# Designing a nanobody against a PIN family toxin

The target is the PIN family toxin component of a toxin-antitoxin system from Nitrospirota.

Target sequence: MLKIVLDANIFISAILNSHGKPAQIFDLLRTDELQLITSTKIISEVKKVAMYPKIQNRHKKALHEVEQDLNNLFAIAEVIEGGLKIEAIPNDPTDNKYLECALEGRADFIISGDHHLLDLKVFQGVEILKPEEFLYRLNEIQL

Starting nanobody, numbered sequentially along the chain: QVQLQESGGGLVQAGGSLRLSCAASGNIFRYFAMGWYRQAPGKEREFVAAITFDGSTDYADSVKGRFTISRDNAKNTVYLQMNSLKPEDTAVYYCASISRGYWGQGTQVTVSS

Co-folded model of the target and the binder:
């Protein structure tokens, strides 16, 4: 079982496009293949971004359906309480929460589309990948 | 299963160099980030360096510019070149995929002043 952290935009992309790479990762989280690692800070950000009018205007789901889908996903996640403080990304300090969560939760990967995270490539043994790179890697591991 | 075996430790004078090797049994190791960690007596184990599948690297601030991690996928081996060694580098060095819970047995590095 691979342990993964998702940035907030991956959650949003999966909601917006049910046939995209982020949505494929969501489907795998409902199996024994992946374990979602998250934190209260990440959960709060995902729910906040999901409420933006721009995001709501782009999907066909009612707001309560989106919130229920997210709550169901987070119910099966390992939630990290977040005592660790990291300042590895000074240009975007809000992204440090993903590194903190991944290290404390001993995640294998952070899956992100954010350049500040992706430019690190690896942080203290946690590898940072785009969704398509992760899905390719997962297929190679399972072979 | 993956087994990790470190080698190359020993006694060295300050300012000297050592090269650690970590041989992995099996091909799964190449799909994950691999790293070196160290633990001095009475201290917590700490991150030293990591290398990804495609060769990207990360280092602890205390070793940047002195240590170099590399890998040879044909030999299933990860290396740590340690230069300009200091007495505070004295520790047991572990090869690991920490997220996967694979750890070597450790190799002792002792740096005398």
């Amino acid at each position: 079982m691979l342990k993964i952290v998702l940035d907030a935009n991956i959650f949003i992309s999966a909601i917006l496009n049910s046939h995209g790479k982020p949505a494929q990762i969501f489907d795998l989280l409902r199996t024994d293949e992946l374990q979602l690692i998250t934190s209260t800070k990440i959960i709060s950000e995902v729910k906040k971004v999901a409420m933006y009018p721009k995001i709501q205007n782009r999907h066909k789901k009612a707001l309560h359906e989106v919130e229920q889908d997210l709550n169901n996903l987070f119910a099966i996640a390992e939630v990290i309480e977040g005592g660790l403080k990291i300042e590895a990304i000074p240009n975007d300090p809000t992204d440090n929460k993903y590194l903190e969560c991944a290290l404390e939760g001993r995640a294998d990967f952070i899956i992100s589309g954010d350049h500040h995270l992706l430019d690190l490539k690896v942080f203290q043994g946690v590898e940072i990948l785009k969704p398509e790179e992760f899905l390719y890697r997962l297929n190679e591991i399972q072979l | 299963q993956v087994q990790l075996q470190e080698s190359g430790g020993g006694l060295v004078q300050a300012g000297g160099s050592l090269r650690l090797s970590c041989a992995a049994s099996g091909n799964i190791f190449r799909y994950f980030a691999m790293g070196w960690y160290r633990q001095a007596p009475g201290k917590e184990r700490e991150f030293v360096a990591a290398i990804t599948f495609d060769g990207s690297t990360d280092y602890a601030d205390s070793v940047k510019g002195r240590f170099t991690i590399s890998r040879d996928n044909a030999k299933n081996t990860v290396y740590l070149q340690m230069n300009s060694l200091k007495p505070e580098d004295t520790a047991v060095y572990y090869c690991a995929s920490i997220s996967r819970g694979y750890w070597g047995q450790g190799t002792q590095v002792t740096v005398s002043s």

All structures and binding changes here are computed predictions, not measurements.

Step 1. The binder receives F53A and S99N. In CDR2, F53 rests against target R137, while S99 in CDR3 hydrogen-bonds to target D108. Is this pair neutral for binding? Prediction: no, it's beneficial, and the variant becomes the parent sequence. A53 only grazes the target, but N99 lies against target R106, A107 and D108 and bonds to the backbone of A107 and G125. The amide's longer reach may explain the gain, though neither substitution is tested alone.

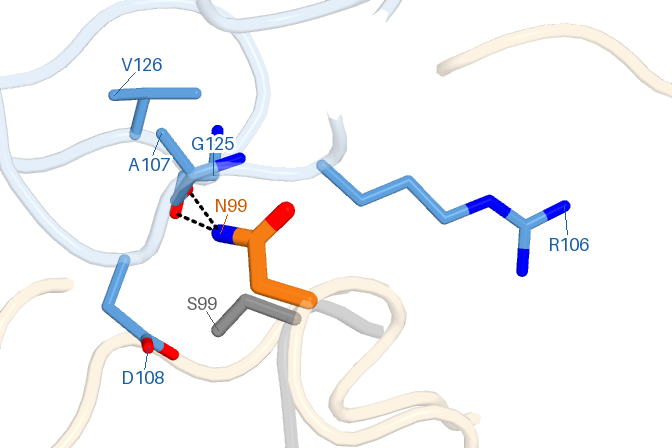
S99N beside target R106, A107, D108 and G125, with the old side chain gray, the new one orange and target residues blue. Throughout, dashed lines are the polar contacts of just the one model drawn; a bond that most other predictions lack is treated as absent in the text.

Step 2. A33H replaces a CDR1 alanine that sits against target G125. How would you characterise its effect on binding? Prediction: very unfavourable, so the parent sequence stays. No reliable pose emerges. A histidine ring may need more room than this spot offers.

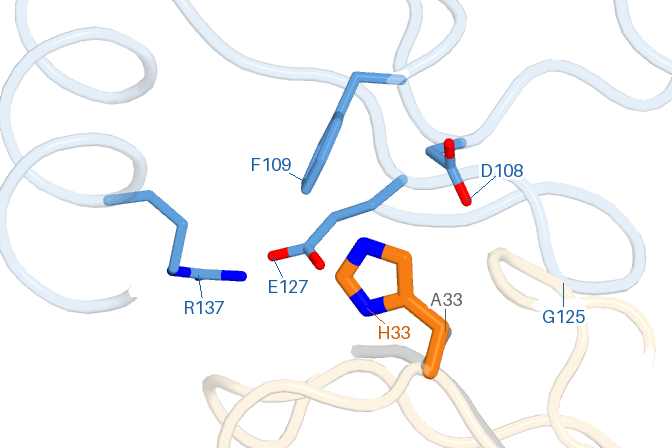
A33H laid onto the earlier design's pose, near target F109, G125 and E127.

Step 3. D58K and R100N arrive together. D58 in CDR2 touches target V122 and bonds to the backbone of Q124, and R100 in CDR3 forms a salt bridge with target D108. What verdict would you give them? Prediction: unfavourable; binding goes down and the pair is dropped. The binder docks differently, with K58 on target I141 and L143 and N100 on target L2. Losing two polar anchors at once probably unsettles the original pose.

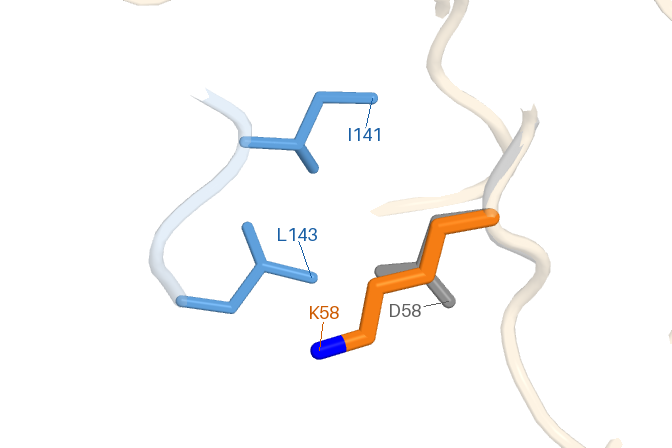
D58K near target I141 and L143, with the old binder laid onto the new pose.

Step 4. The substitutions are D54S, I98G and N99T. D54 in CDR2 lies near target E127, I98 in CDR3 brushes target R106 and Q124, and N99 bonds to the target backbone. Does the binder now attach better? Prediction: yes, and all three join the parent sequence. S54 and G98 make no lasting contact, while T99 stays against target R106 to D108 and hydrogen-bonds to D108. Relief of repulsion between two acids is a plausible reason, but this step cannot separate the contributions.

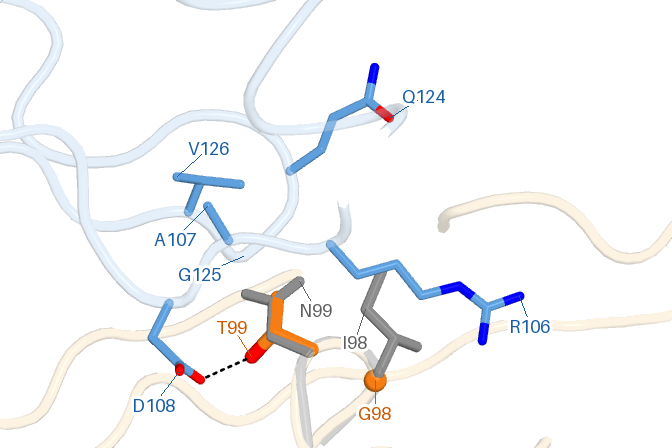
N99T and I98G near target R106, A107, D108 and Q124.

Step 5. Y31K and F32R both alter CDR1. Y31 leans on target E140 and I141, with its backbone bonded to R137, and F32 nestles against target L2, D108, F109 and I141. Is the change neutral? Prediction: no, it's highly detrimental, and is discarded. K31 keeps only I141. R32 bonds to the backbone of target M1 and pairs with D108, while binder R100 loses its own bridge to that acid. A charged side chain is probably a poor replacement for a ring on this largely hydrophobic patch.

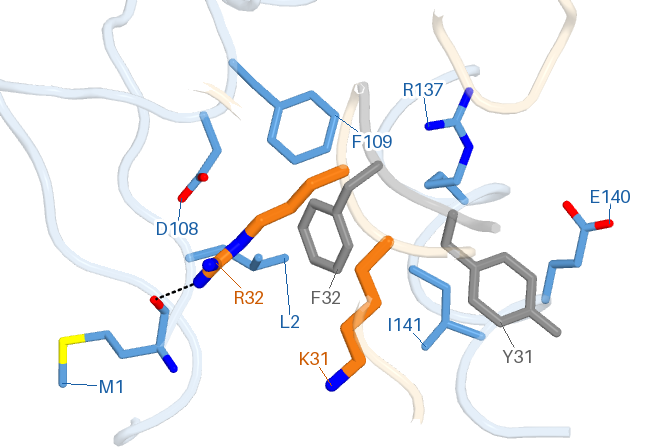
F32R and Y31K near target M1, L2, D108, F109 and I141.

Step 6. S54D returns aspartate to a binder position where serine has no steady contact. What is the effect on binding? Prediction: unfavourable; binding suffers badly, so serine stays. D54 again sits near target E127, and binder T99 and R100 lose their hydrogen bond and salt bridge to target D108. Charge repulsion is the likely cause, which suggests that D54S contributed to the gain in step 4.

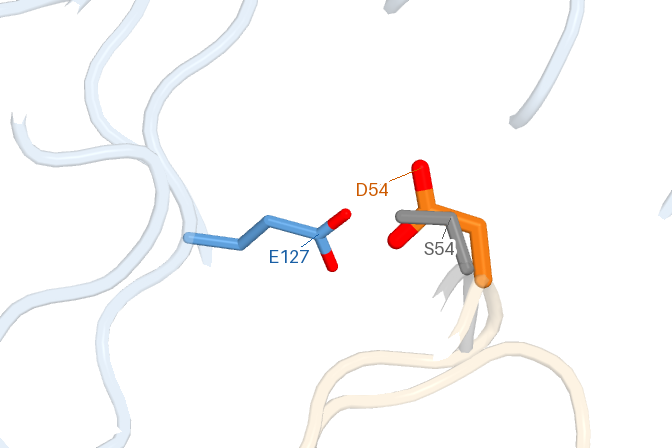
S54D beside target E127.

Step 7. T99A removes the binder hydroxyl that bonds to target D108, from a residue that also touches R106 and A107. What is your verdict? Prediction: unfavourable; binding goes down and threonine is kept. A99 reaches only R106, and a new bond from binder Y37 to the target Q124 backbone does not make up the difference. This loop seems to reward a side chain that can hydrogen-bond.

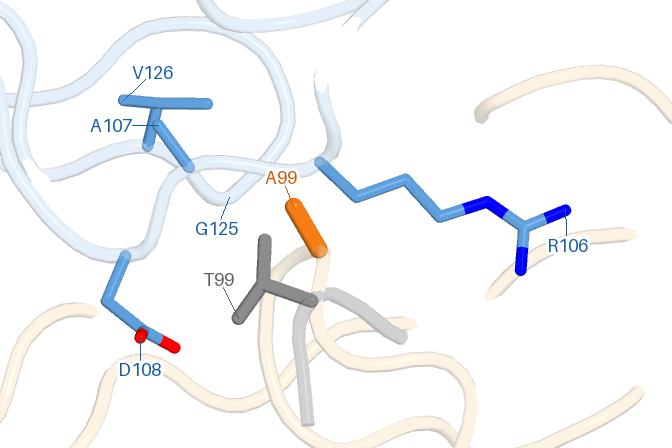
T99A beside target R106, A107 and D108.

Step 8. A33L puts leucine where the binder's alanine meets target G125. Does it attach better than the parent sequence? Prediction: no, far less well, and alanine remains. The model finds no dependable docking. Leucine is chemically unlike histidine, so their shared bulk is the likelier problem.

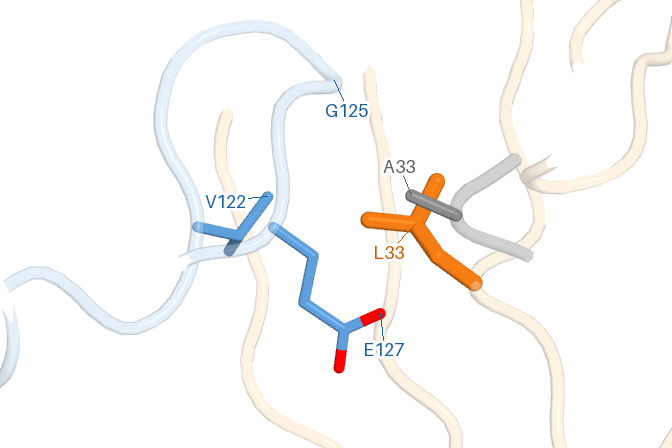
A33L near target V122, G125 and E127.

Step 9. A33H is tried again, now with the step 4 substitutions in place and A33 still against target G125. Is it neutral here? Prediction: no, it's strongly detrimental and is set aside. This time there is a pose: H33 touches target F109 and bonds to E127 and the G125 backbone. However, binder R100 loses its salt bridge to target D108, and binder F32 also parts from that residue. Making room for the ring may cost more than its new bonds repay.

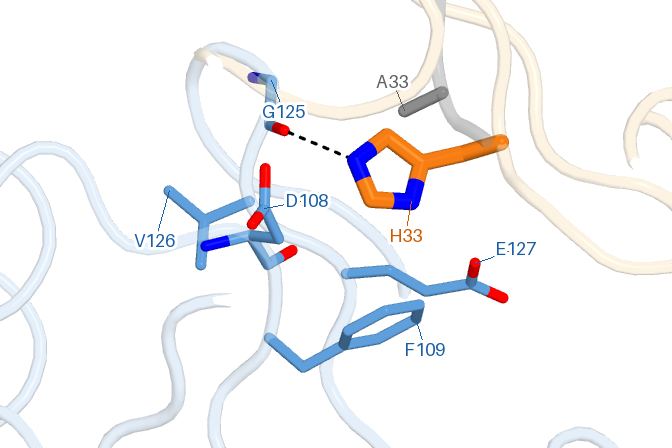
A33H among target D108, F109, G125 and E127.

Step 10. Y31K is paired with R100Y. Binder Y31 contacts target R137, E140 and I141, while R100 bridges to target D108 and bonds to the M1 backbone. How would you describe the effect? Prediction: very unfavourable; binding suffers and the parent sequence stands. K31 preserves the tyrosine's contacts, but Y100 touches only target R106. The lost salt bridge is the natural suspect, although lysine could share the blame.

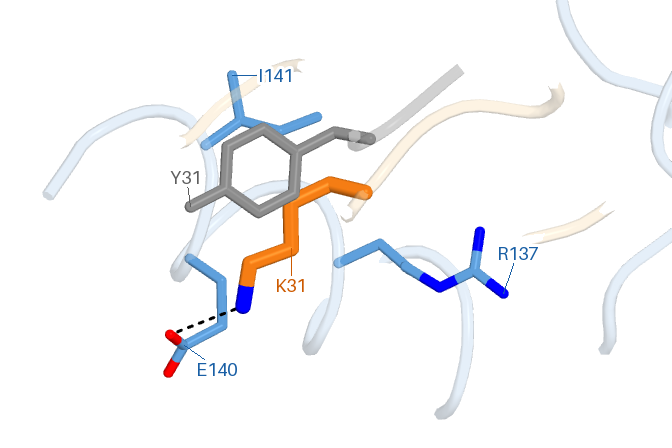
Y31K beside target R137, E140 and I141.

Step 11. F32N swaps an amide for the binder ring that contacts target L2, D108, F109 and I141. What verdict does it earn? Prediction: unfavourable; binding falls steeply, so phenylalanine stays. No convincing pose is found. Asparagine is smaller and polar, and presumably cannot cover the hydrophobic patch.

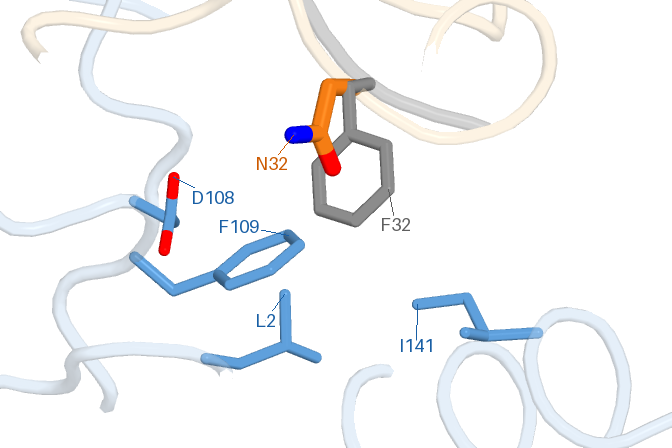
F32N near target L2, D108, F109 and I141.

Step 12. Y31G removes the binder side chain resting on target E140 and I141. Does the binder attach better afterwards? Prediction: yes, and this becomes the parent sequence. G31 keeps the backbone bond to target R137, which needs no side chain. Binder T99 gains bonds to the target backbone at R106 and A107, while F32 and A33 give up some packing. These mixed changes do not clearly explain the gain, though glycine's flexibility may let the binder settle differently.

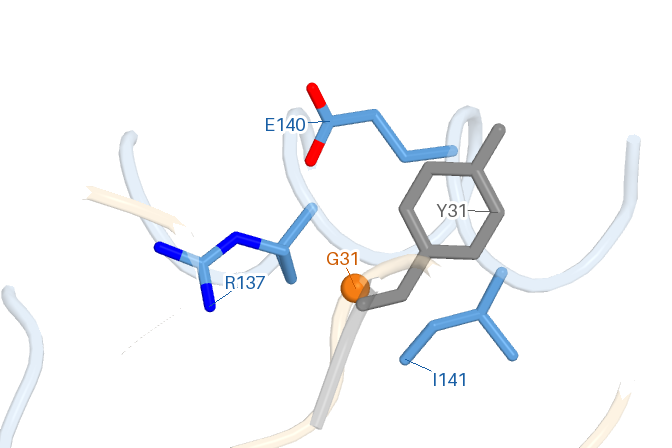
Y31G beside target R137, E140 and I141.

Step 13. A53F and T99N restore residues seen earlier. Binder A53 just brushes target R137, and T99 bonds to the backbone of target R106 and A107. Is the pair neutral? Prediction: no, it's beneficial, and both are carried forward. F53 lies against target R137 and E140, while N99 bonds to the backbone of target A102, L103 and A107 and touches V126. Binder F32 regains target D108 and F109. Either substitution could be responsible, and the result hints that step 1 owed little to removing F53.

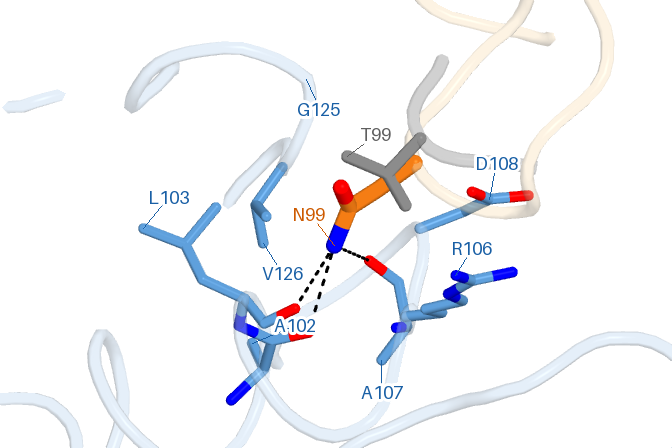
T99N among target A102, L103, R106, A107 and V126.

Step 14. F32G comes with N99S. Binder F32 covers the patch around target F109, and N99 holds the backbone of target A102, L103 and A107. What happens to binding? Prediction: it suffers severely, and the pair is dropped. G32 only skims target F109 and E127, S99 bonds to D108 alone, and binder G31 loses its bond to target R137. Both the missing ring and the shorter polar side chain probably contribute.

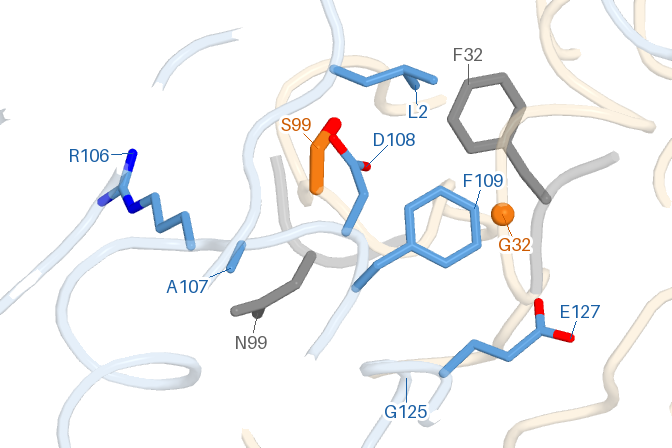
N99S and F32G near target L2, A107, D108 and F109.

Step 15. D58F and R100V make two charged binder positions hydrophobic. D58 contacts target V122 and the Q124 backbone, and R100 pairs with target D108. What is the verdict? Prediction: unfavourable; binding drops sharply and the parent sequence is retained. The complex has no trustworthy pose. Neither new side chain can supply the old polar interaction, though their separate costs are unknown.

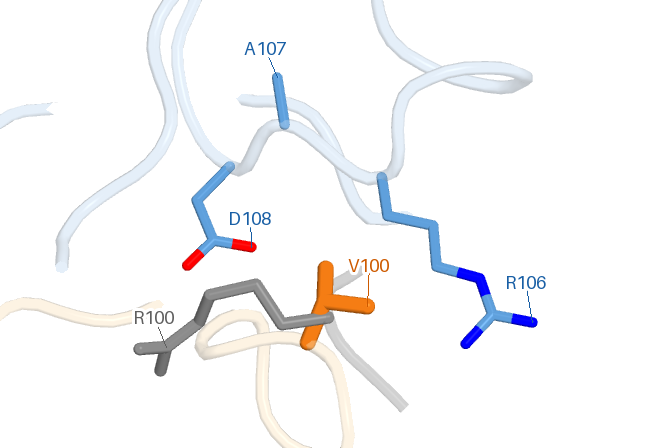
R100V laid onto the earlier design's pose, near target R106, A107 and D108.

The best design overall comes from step 13 and carries Y31G, D54S, I98G and S99N relative to the start. It is predicted to bind far better, with a confidently modelled interface.

Its sequence: QVQLQESGGGLVQAGGSLRLSCAASGNIFRGFAMGWYRQAPGKEREFVAAITFSGSTDYADSVKGRFTISRDNAKNTVYLQMNSLKPEDTAVYYCASGNRGYWGQGTQVTVSS

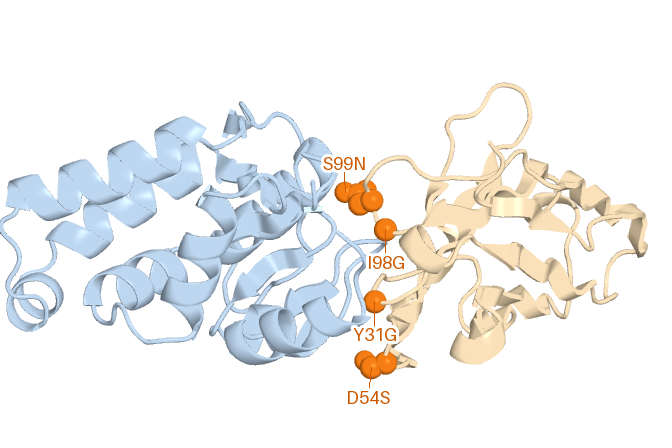
The whole final complex, with the target pale blue, the binder pale orange and the side chains that differ from the start as orange spheres.

So what does this target want? The predictions favour phenylalanine at binder position 32, covering target L2, F109 and I141, and a hydrogen-bonding side chain at 99, where the best design's asparagine reaches the backbone of target A102, L103 and A107. They also favour keeping binder R100 paired with target D108 and binder D58 against target V122 and Q124, although these two were only replaced in combinations. Glycine suits position 31, whose backbone holds target R137. Binder F53 rests on target R137 and E140, with F47, A50, T52 and S56 completing the contact around target K121 to E127.

The predictions disfavour bulk at binder position 33, an acid at 54 next to target E127, and small or polar replacements for F32. They also warn against adding new contacts at the expense of the salt bridge to target D108.